The surface this binder covers has two characters. One part is a strand, whose backbone can pair with a strand from a partner. Beside it, helices and a loop offer greasy side chains, among them a phenylalanine, with lysines, a tyrosine and a few acids around them. The question for each step is which side chains suit which part.

The target is a putative two-component system sensor protein from Flavobacterium frigoris, and the binder is a small protein of 89 residues. Structures and outcomes alike are computed, not measured: the effects on binding are plausible, but they remain predictions.

Target sequence: MRYILYETDNKTVFLGKEINYIKNYIELQKLRLNNIENIFINIHGETRNKYMEPLLLISFIENAFKYGTDYKGVAYVKIKITITDAILDF

Starting binder sequence: MRETLTFIMLRFGPDDDGADITLEIEAVASNPEEAEKDFLKDLKRATRVVGRRQGLSEEEVEELLGIVEERFDGRLEVVVDFEPLREEE

Folding the sequences together gives this model.
């Protein structure tokens, strides 16, 4: 995913867009790999009305596949993303 | 050999409460030393971005980066406090 610098001048993005970008990236990696039986992806939580810095999480995901894939195209990667509200319990 | 990384990030949006985002990665790395270096680089970049968003000075950001680097061993939980997500204890 690529952001237009002229219009995105350090602005945050909707968290749902970042999560969707990550999901799409993972699906592309699955298409390129020879064995995906050990790829486990769990994304939990609501993205509604949440914002984050663009492209912050994706670099971690890219590194997980870069180092978690062997020379035979076999991947051993578990990714868990948990999104919670910052709300105190009473 | 498996390497587990836990990354905890607090965010707030322009119109809403912030969110706690926990990112856990477990991978069987073929080159664990290189993997740790690259994950540390990503963690330091994320810390700098978040710290500047919170209004930390350059000196405060550098202190935080030093702490991250000192404590990172592939199991470090990085907590970046975002005002005003929590009441004081």
């Amino acid at each position: 995913m690529r952001y237009i610098l002229y219009e995105t001048d350090n602005k945050t993005v909707f968290l749902g867009k970042e999560i969707n970008y990550i999901k799409n990236y993972i699906e592309l990696q699955k298409l390129r790999l020879n064995n995906i039986e050990n790829i486990f992806i769990n994304i939990h939580g609501e993205t509604r009305n949440k914002y984050m810095e663009p492209l912050l999480l994706i670099s971690f995901i890219e590194n997980a596949f870069k180092y978690g894939t062997d020379y035979k195209g076999v991947a051993y990667v578990k990714i868990k993303i948990t999104i919670t509200d910052a709300i105190l319990d009473f | 050999m498996r390497e587990t990384l836990t990354f905890i990030m607090l965010r707030f949006g322009p119109d809403d409460d912030g969110a706690d985002i926990t990112l856990e990665i477990e991978a069987v790395a073929s080159n664990p030393e290189e993997a740790e270096k690259d994950f540390l680089k990503d963690l330091k970049r994320a810390t700098r971005v978040v710290g500047r968003r919170q209004g930390l000075s350059e000196e405060e950001v550098e202190e935080l980066l030093g702490i991250v680097e000192e404590r990172f061993d592939g199991r470090l939980e990085v907590v970046v406090d975002f005002e005003p997500l929590r009441e004081e204890e």

In the starting model, the binder's second strand (residues 20 to 28) pairs backbone to backbone with target residues Tyr76 to Thr84. Its Leu23 and Ile25 point at target Phe60, and its first helix lies over Phe60, Asn63 and Tyr67 of the target. This is the first parent. Each step starts from the current parent, and a variant replaces it only if it is predicted to bind better.

Problem: Does a set of four replacements leave the binder's predicted affinity intact: arginine 11 to tyrosine, alanine 19 to arginine, leucine 23 to tryptophan and glutamate 24 to aspartate?

Solution: No, the predicted affinity drops, and the parent stays. In the parent, Leu23 rests on target Phe60 and Ile81, Glu24 pairs with Lys80 and lies against it, Ala19 touches Lys50, and Arg11 has no steady contact. The variant's placement is too uncertain to read new contacts. Tryptophan is much bulkier than leucine and may not fit, but the four changes cannot be separated.

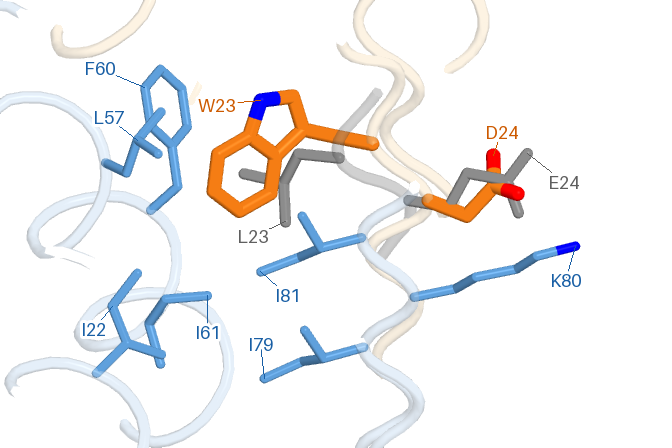
Leucine 23 to tryptophan and glutamate 24 to aspartate, old side chains gray and new ones orange, with target residues Phe60, Lys80 and Ile81 among those in blue. Dashes in these pictures mark polar contacts in a single prediction; the text follows the consensus of the predictions, so the two can differ.

Problem: Would valine 28 to methionine, phenylalanine 39 to tryptophan and glutamate 87 to aspartate hurt how this binder sticks to the target?

Solution: Yes, together they are predicted to hurt, so the parent is kept. Met28 keeps the strand pairing and the contact with target Tyr76. On the helix, Phe39 touches Phe60, Asn63 and Ala64 of the target, while Trp39 loses Asn63. Residue 87 touches nothing steadily before or after, and the binder's Leu43 even gains Phe60. The contacts explain little here; the larger tryptophan may simply sit less well.

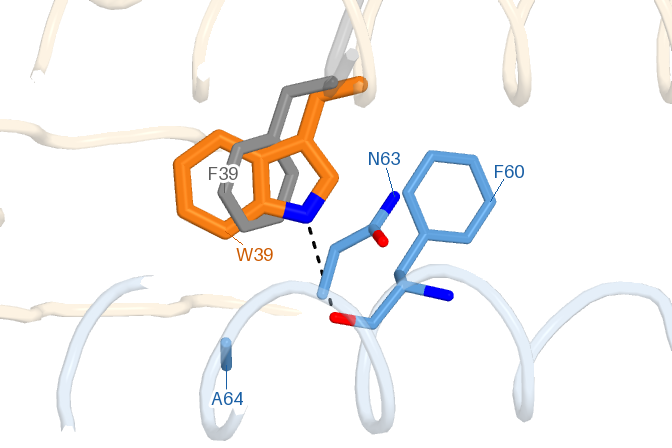
Phenylalanine 39 to tryptophan, near target residues Phe60, Asn63 and Ala64.

Problem: Is it true that arginine 11 to glutamate, isoleucine 25 to glutamine, asparagine 31 to isoleucine and alanine 35 to valine would leave binding to the target unaffected?

Solution: No, binding is predicted to drop by a large margin, and the parent stands. Ile25, on the pairing strand, covers target Phe60 and Ala64; Ala35, on the helix, lies against Tyr67, which Asn31 only grazes. Arg11 has no steady contact. The variant's pose is not dependable enough to show what replaces these. Polar glutamine is a plausible culprit against a greasy patch, though three other changes came with it.

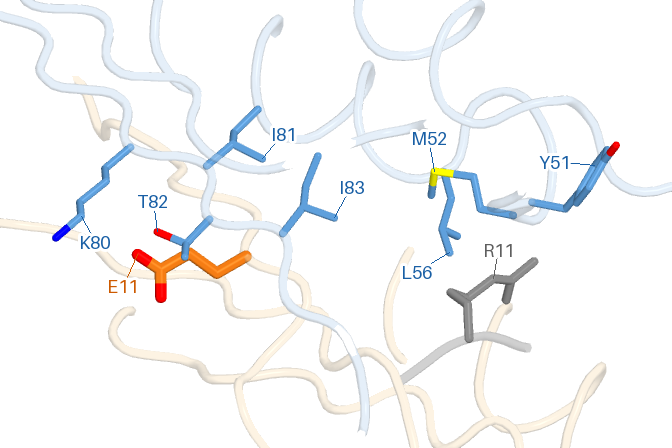
Arginine 11 to glutamate, laid onto the earlier pose, with target residues Tyr51, Met52, Leu56 and Lys80 among those nearby.

Problem: Does the variant with a single replacement, leucine 85 to isoleucine in a loop near the end of the chain, outperform the parent at binding?

Solution: No, the two are predicted to perform alike, so the parent is unchanged. Leu85 touches target Ala86, and Ile85 has no steady contact. Elsewhere, Asp20 loses a backbone hydrogen bond to Thr84, and Glu26 its salt bridge with Lys78. Since nothing else changed, this edge contact seems to matter little, perhaps because the two side chains are equally greasy and similar in size.

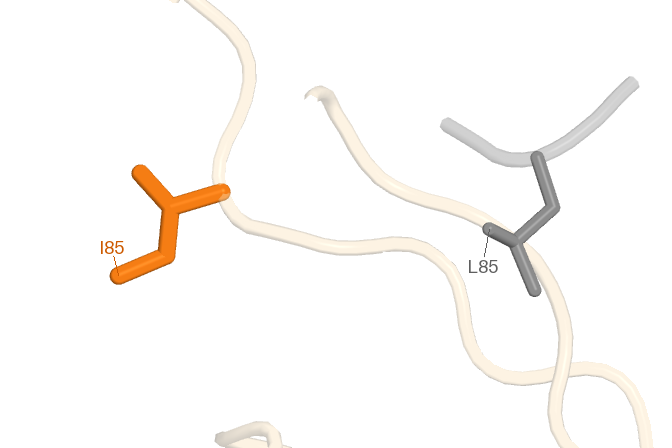
Leucine 85 to isoleucine, old binder laid onto the new pose, with no target residue close enough to be drawn.

Problem: For a report, a short answer if you would: what is the expected effect on binding of arginine 2 to isoleucine, glutamate 34 to glutamine, alanine 35 to glutamate and leucine 43 to valine?

Solution: It is expected to diminish binding, and the parent remains. Glu34 and Ala35, at the start of the helix, both lie against target Tyr67. Leu43, further along, only skims Phe60, and Arg2 reaches nothing steadily. No trustworthy pose shows the new contacts. Putting a charged glutamate where small Ala35 met an aromatic ring may cost something, but the blame cannot be divided.

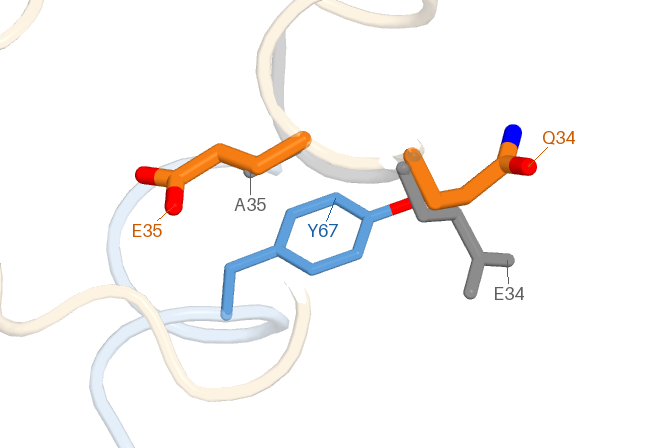
Glutamate 34 to glutamine and alanine 35 to glutamate, near target residue Tyr67.

Problem: Does the trio methionine 9 to alanine, isoleucine 25 to lysine and arginine 45 to tyrosine leave the binder's predicted affinity intact?

Solution: No, the predicted affinity drops sharply, and the parent is retained. Ile25 again gives up its place against target Phe60 and Ala64, and Arg45 its hydrogen bond to Ser59; Met9 had no steady contact to lose. The new arrangement cannot be read with confidence. A charged lysine in a greasy spot is a likely cost, though not an isolated one.

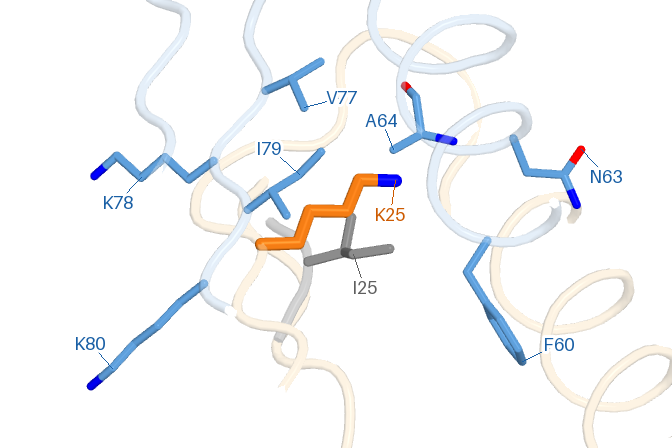
Isoleucine 25 to lysine, laid onto the earlier pose, with target residues Phe60, Ala64, Lys78 and Lys80 among those nearby.

Problem: Would threonine 22 to leucine, glutamate 26 to glutamine and aspartate 38 to isoleucine hurt how this binder holds the target?

Solution: Yes, the combination is predicted to hurt, so the parent carries on. Leu22 keeps its backbone pairing with target Thr82. Gln26 keeps its pairing and contact with Lys78 but loses the salt bridge. Ile38 still touches Tyr67 and adds Asn63, yet gives up a salt bridge with Lys66 and a hydrogen bond to Tyr67. The pose also shifts. Removing two negative charges beside target lysines probably contributes.

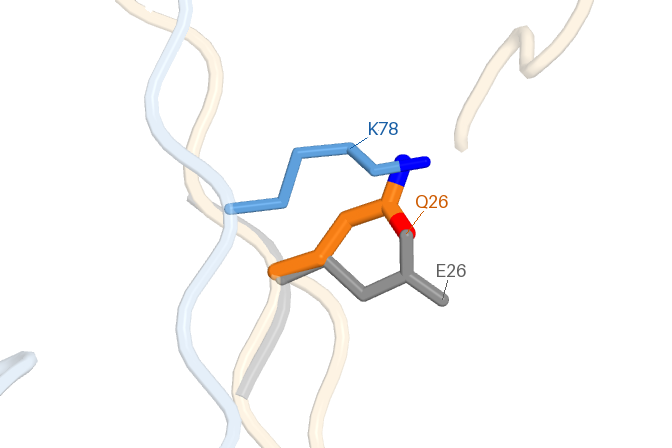
Glutamate 26 to glutamine, near target residue Lys78.

Problem: Is it true that aspartate 16 to serine, glutamate 26 to arginine and alanine 35 to leucine would leave binding to the target unaffected?

Solution: Yes, binding is predicted to be essentially unaffected, and the parent keeps its place. Arg26 holds the backbone pairing and the contact with target Lys78, but the salt bridge becomes a meeting of like charges. Leu35 touches Asn63 as well as Tyr67. Residue 16 is idle in both. Gly18 gains backbone pairing with Ala86, while Ala46 loses Phe60. Larger Leu35 may offset the charge clash, but the step cannot show it.

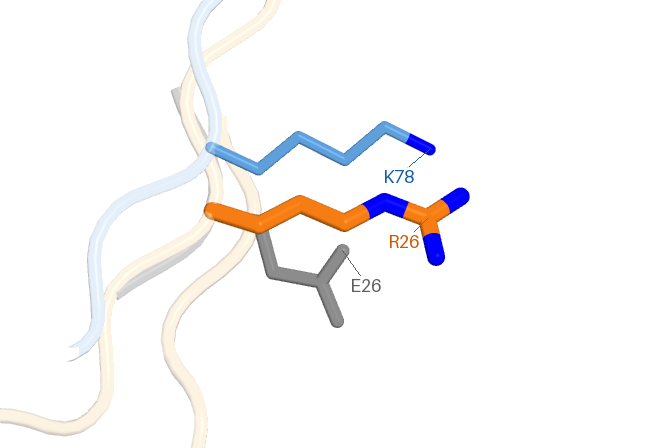
Glutamate 26 to arginine, near target residue Lys78.

Problem: Does the variant with glycine 18 to isoleucine, aspartate 20 to histidine and alanine 29 to leucine outperform the parent at binding?

Solution: No, they are predicted to perform alike, so the parent is not replaced. His20 keeps the backbone pairing with target Thr84 but loses a second backbone hydrogen bond there. Leu29 stays on Tyr67, and Ile18 only brushes Thr84 and Ala86. Ser30 gains a hydrogen bond to the backbone of Tyr67, and Leu43 gains Phe60; Glu26 loses its salt bridge with Lys78, and Ala46 its hold on Phe60. Gains and losses may roughly cancel.

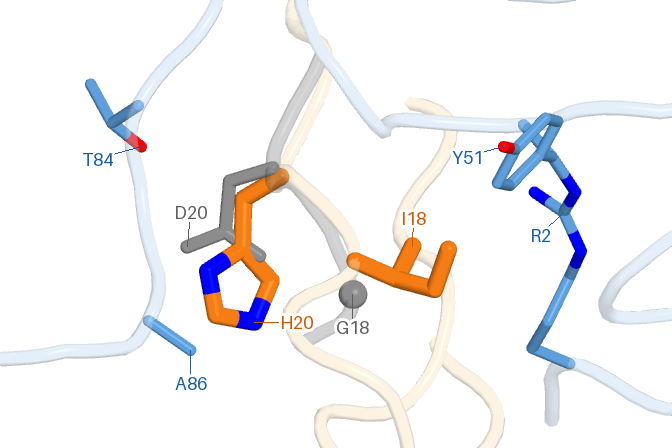
Glycine 18 to isoleucine and aspartate 20 to histidine, near target residues Arg2, Tyr51, Thr84 and Ala86.

Problem: A brief answer for the report, please: what is the expected effect on binding of phenylalanine 12 to isoleucine, leucine 23 to aspartate and glutamate 24 to asparagine?

Solution: It is expected to diminish binding, and the parent holds. Leu23 sits on target Phe60 and Ile81, Glu24 pairs with Lys80 and rests on it, and Phe12 merely grazes Tyr51. The variant offers no reliable view of its contacts. A charged aspartate facing greasy side chains is a reasonable suspect, with two companions that cannot be cleared.

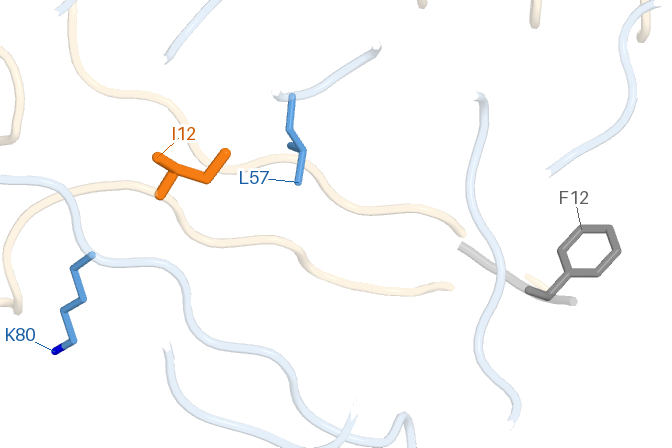
Phenylalanine 12 to isoleucine, laid onto the earlier pose, near target residues Leu57 and Lys80.

Problem: Does the binder's predicted affinity stay intact after valine 28 to isoleucine, alanine 29 to leucine, alanine 46 to aspartate and glycine 74 to arginine?

Solution: No, the predicted affinity actually increases, and this variant becomes the new parent. Ile28 keeps its pairing and contact with target Tyr76, and Leu29 stays on Tyr67. Asp46 gives up Leu56, keeps Phe60 and gains a hydrogen bond to Asn63. Residue 74 touches nothing steadily. Leu23 adds Ile61, Glu26 adds Tyr76 and Leu43 adds Phe60, while Glu26 loses its salt bridge with Lys78 and Phe39 loses Ala64. The polar link to Asn63 may help, but the four share the credit.

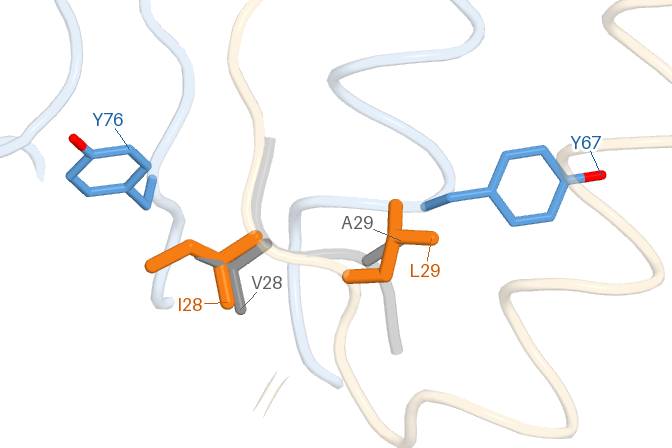
Valine 28 to isoleucine and alanine 29 to leucine, near target residues Tyr67 and Tyr76.

Problem: Would glutamate 26 to valine, isoleucine 28 to phenylalanine and valine 50 to tryptophan hurt this new parent's grip on the target?

Solution: Yes, badly, by prediction, and the parent stays. Glu26 pairs with target Lys78 and touches Tyr76; Ile28 pairs with Tyr76 and leans on it; Val50, on the helix, covers Leu56 and Phe60. The variant's own contacts are too uncertain to describe. Two large aromatic side chains may not fit where smaller ones did, though the change at 26 is mixed in.

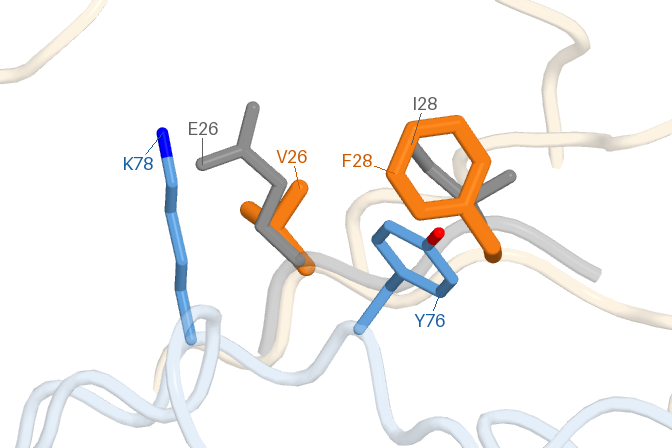
Glutamate 26 to valine and isoleucine 28 to phenylalanine, near target residues Tyr76 and Lys78.

Problem: Is it true that valine 50 to alanine, made alone, would leave binding to the target unaffected?

Solution: No, binding is predicted to drop, so the parent is kept. Val50 covers target Leu56 and Phe60, and Ala50 reaches nothing steadily. The pose shifts: Phe7 gains Phe60, Met9 gains Leu57 and Phe60, and Phe12 loses Leu56. These gains do not appear to make up for the loss. Alanine is smaller and less greasy, which fits, and here no other replacement shares the blame.

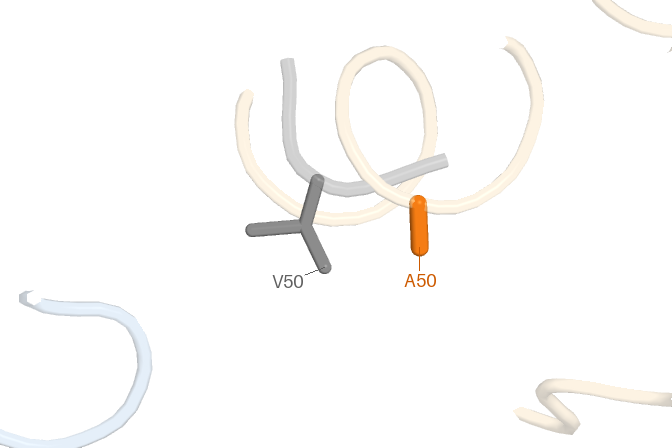
Valine 50 to alanine, old binder laid onto the new pose, with no target residue close enough to be drawn.

Problem: Does the variant with aspartate 42 to glutamate, again alone, outperform the parent at binding?

Solution: No, it is predicted to underperform, and the parent stands. In this parent, Asp42, mid-helix, makes a salt bridge with target Lys66 and a hydrogen bond to Tyr67. Glu42 loses both and lies against Ser59 and Phe60 instead. The pose shifts, and Asp46 leaves Phe60. The charge is the same, so the extra length of glutamate is the likely trouble.

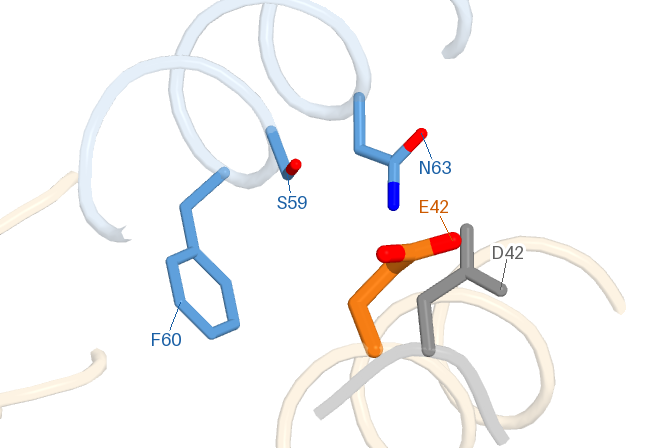
Aspartate 42 to glutamate, old binder laid onto the new pose, near target residues Ser59, Phe60 and Asn63.

Problem: In a word or two for the report: what is the expected effect on binding of proline 14 to isoleucine, a lone replacement in a loop?

Solution: It is expected to enhance binding, and the variant becomes the parent. Pro14 has no steady contact; Ile14 settles against target Lys50 and Met52. Ala19 lets go of Lys50 in exchange. A greasy side chain beside Met52 is a sensible match, and the gain belongs to this replacement alone.

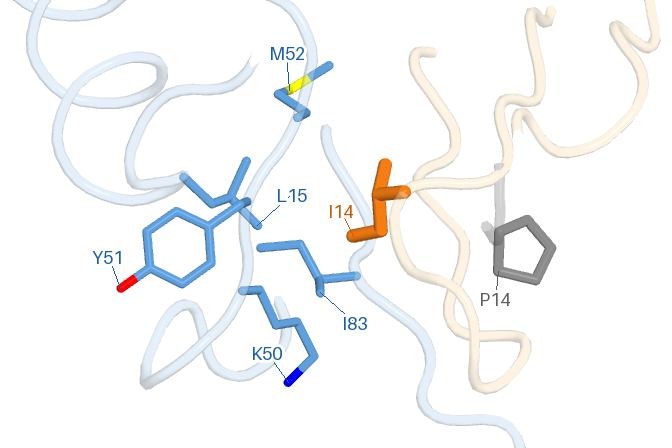
Proline 14 to isoleucine, old binder laid onto the new pose, near target residues Leu15, Lys50, Tyr51, Met52 and Ile83.

Problem: Does predicted affinity survive aspartate 38 to glutamate, threonine 47 to leucine, arginine 53 to lysine and glutamate 89 to aspartate?

Solution: No, the predicted affinity drops, and the parent remains. Glu38 still touches target Tyr67 but loses a backbone hydrogen bond to it. Lys53 keeps the salt bridge with Glu53 but loses a hydrogen bond to the backbone of Pro54 and its contact with Leu56. Leu47 and Leu23 both gain Phe60, and residue 89 is idle throughout. Lysine has fewer hydrogen-bonding groups than arginine, which may matter, but the step does not isolate it.

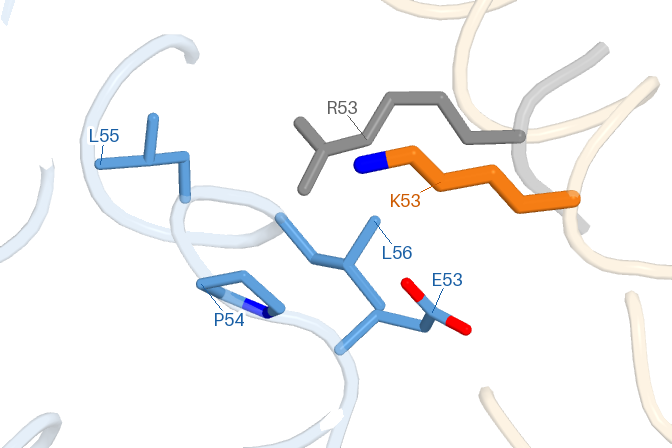
Arginine 53 to lysine, near target residues Glu53, Pro54, Leu55 and Leu56.

Problem: Would aspartate 15 to alanine, aspartate 38 to isoleucine, arginine 45 to leucine and glutamine 54 to arginine hurt the binder's hold?

Solution: Yes, the predicted harm is large, and the parent is retained. Ile38 touches target Asn63 and Tyr67 but loses the backbone hydrogen bond to Tyr67. Residues 15, 45 and 54 make only glancing contacts to begin with; 45 and 54 lose theirs. Nearby, Leu23 and Ile25 trade Ile61 for Phe60 and Ala64 respectively, Glu26 leaves Tyr76, and Ala19 regains Lys50. These modest changes do not explain so large a fall.

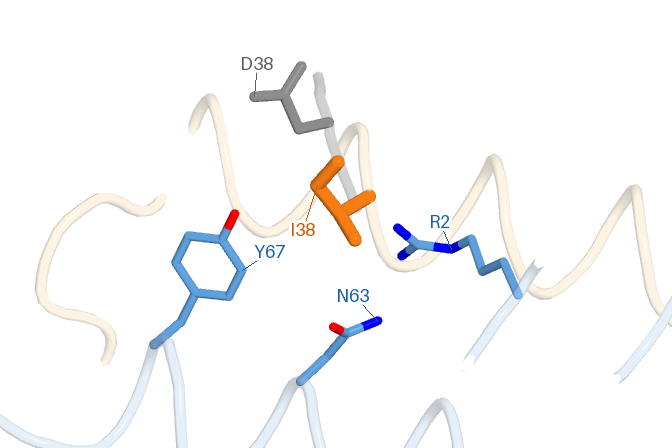
Aspartate 38 to isoleucine, old binder laid onto the new pose, near target residues Arg2, Asn63 and Tyr67.

Problem: Is it true that aspartate 17 to proline, aspartate 20 to serine and serine 30 to proline would leave binding to the target unaffected?

Solution: No, binding is predicted to rise, and this variant becomes the parent. Pro17 just brushes target Ala86, as Asp17 did, and Ser20 keeps the backbone pairing with Thr84. Pro30 loses its backbone pairing with Tyr67 but touches Gly68 and Asp70. Asp15 gains pairing and contact with Tyr51, and Ala19 gains Asp85, while Arg53 loses its salt bridge with Glu53. The new contacts around Asp15 may outweigh the losses; which replacement brings them is unresolved.

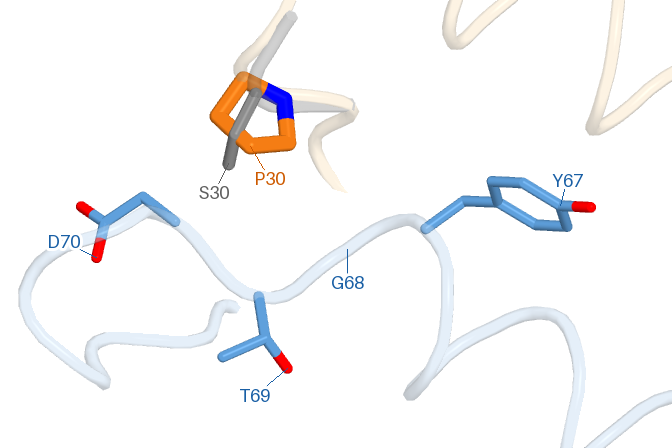
Serine 30 to proline, near target residues Tyr67, Gly68, Thr69 and Asp70.

That last parent is the best design overall, predicted to bind far better than the start.

Final binder sequence: MRETLTFIMLRFGIDDPGASITLEIEAILPNPEEAEKDFLKDLKRDTRVVGRRQGLSEEEVEELLGIVEERFDRRLEVVVDFEPLREEE

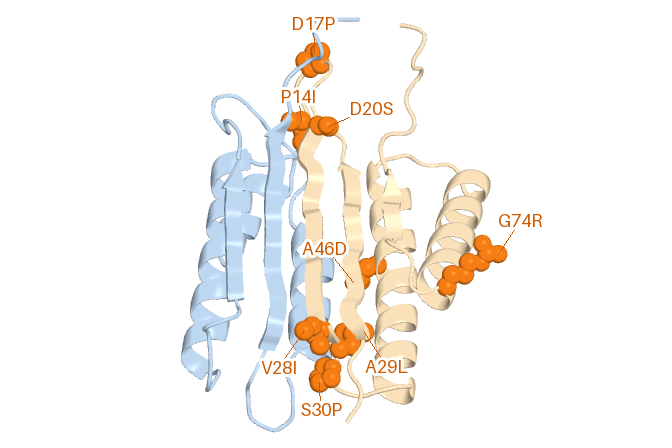
The whole final complex, target pale blue and binder pale orange, with the side chains that differ from the start as orange spheres.

So what does this target want from a binder? First, a strand to pair with its residues 76 to 84. Binder positions 20, 22, 24, 26 and 28 do this through their backbones, so some side chains there can vary: at 20, histidine comes with no change and serine with a gain. Position 28 favors valine or isoleucine; methionine and phenylalanine both appear in weaker combinations. Position 26 is unsettled, since arginine is tolerated in company while glutamine and valine accompany losses.

Between the pairing positions, 23 and 25 should stay greasy and moderate in size, facing target Phe60, Ile61 and the strand. Every polar or charged replacement there, and tryptophan at 23, sits in a weaker variant, always with companions.

On the helix, the firmest lessons come from single replacements: aspartate at 42, not glutamate, near Lys66 and Tyr67, and valine at 50, not alanine, over Leu56 and Phe60. Aspartate at 38 is also favored, since isoleucine and glutamate appear only in losing groups. Aspartate at 46 joins a gain, with its hydrogen bond to Asn63.

In the loops, isoleucine at 14 is favored on its own evidence, against Lys50 and Met52, and prolines at 17 and 30 come with a gain they share. Position 85 can be leucine or isoleucine. The predictions advise against charge in the greasy center, shortened side chains over Phe60, and oversized aromatics on the pairing strand.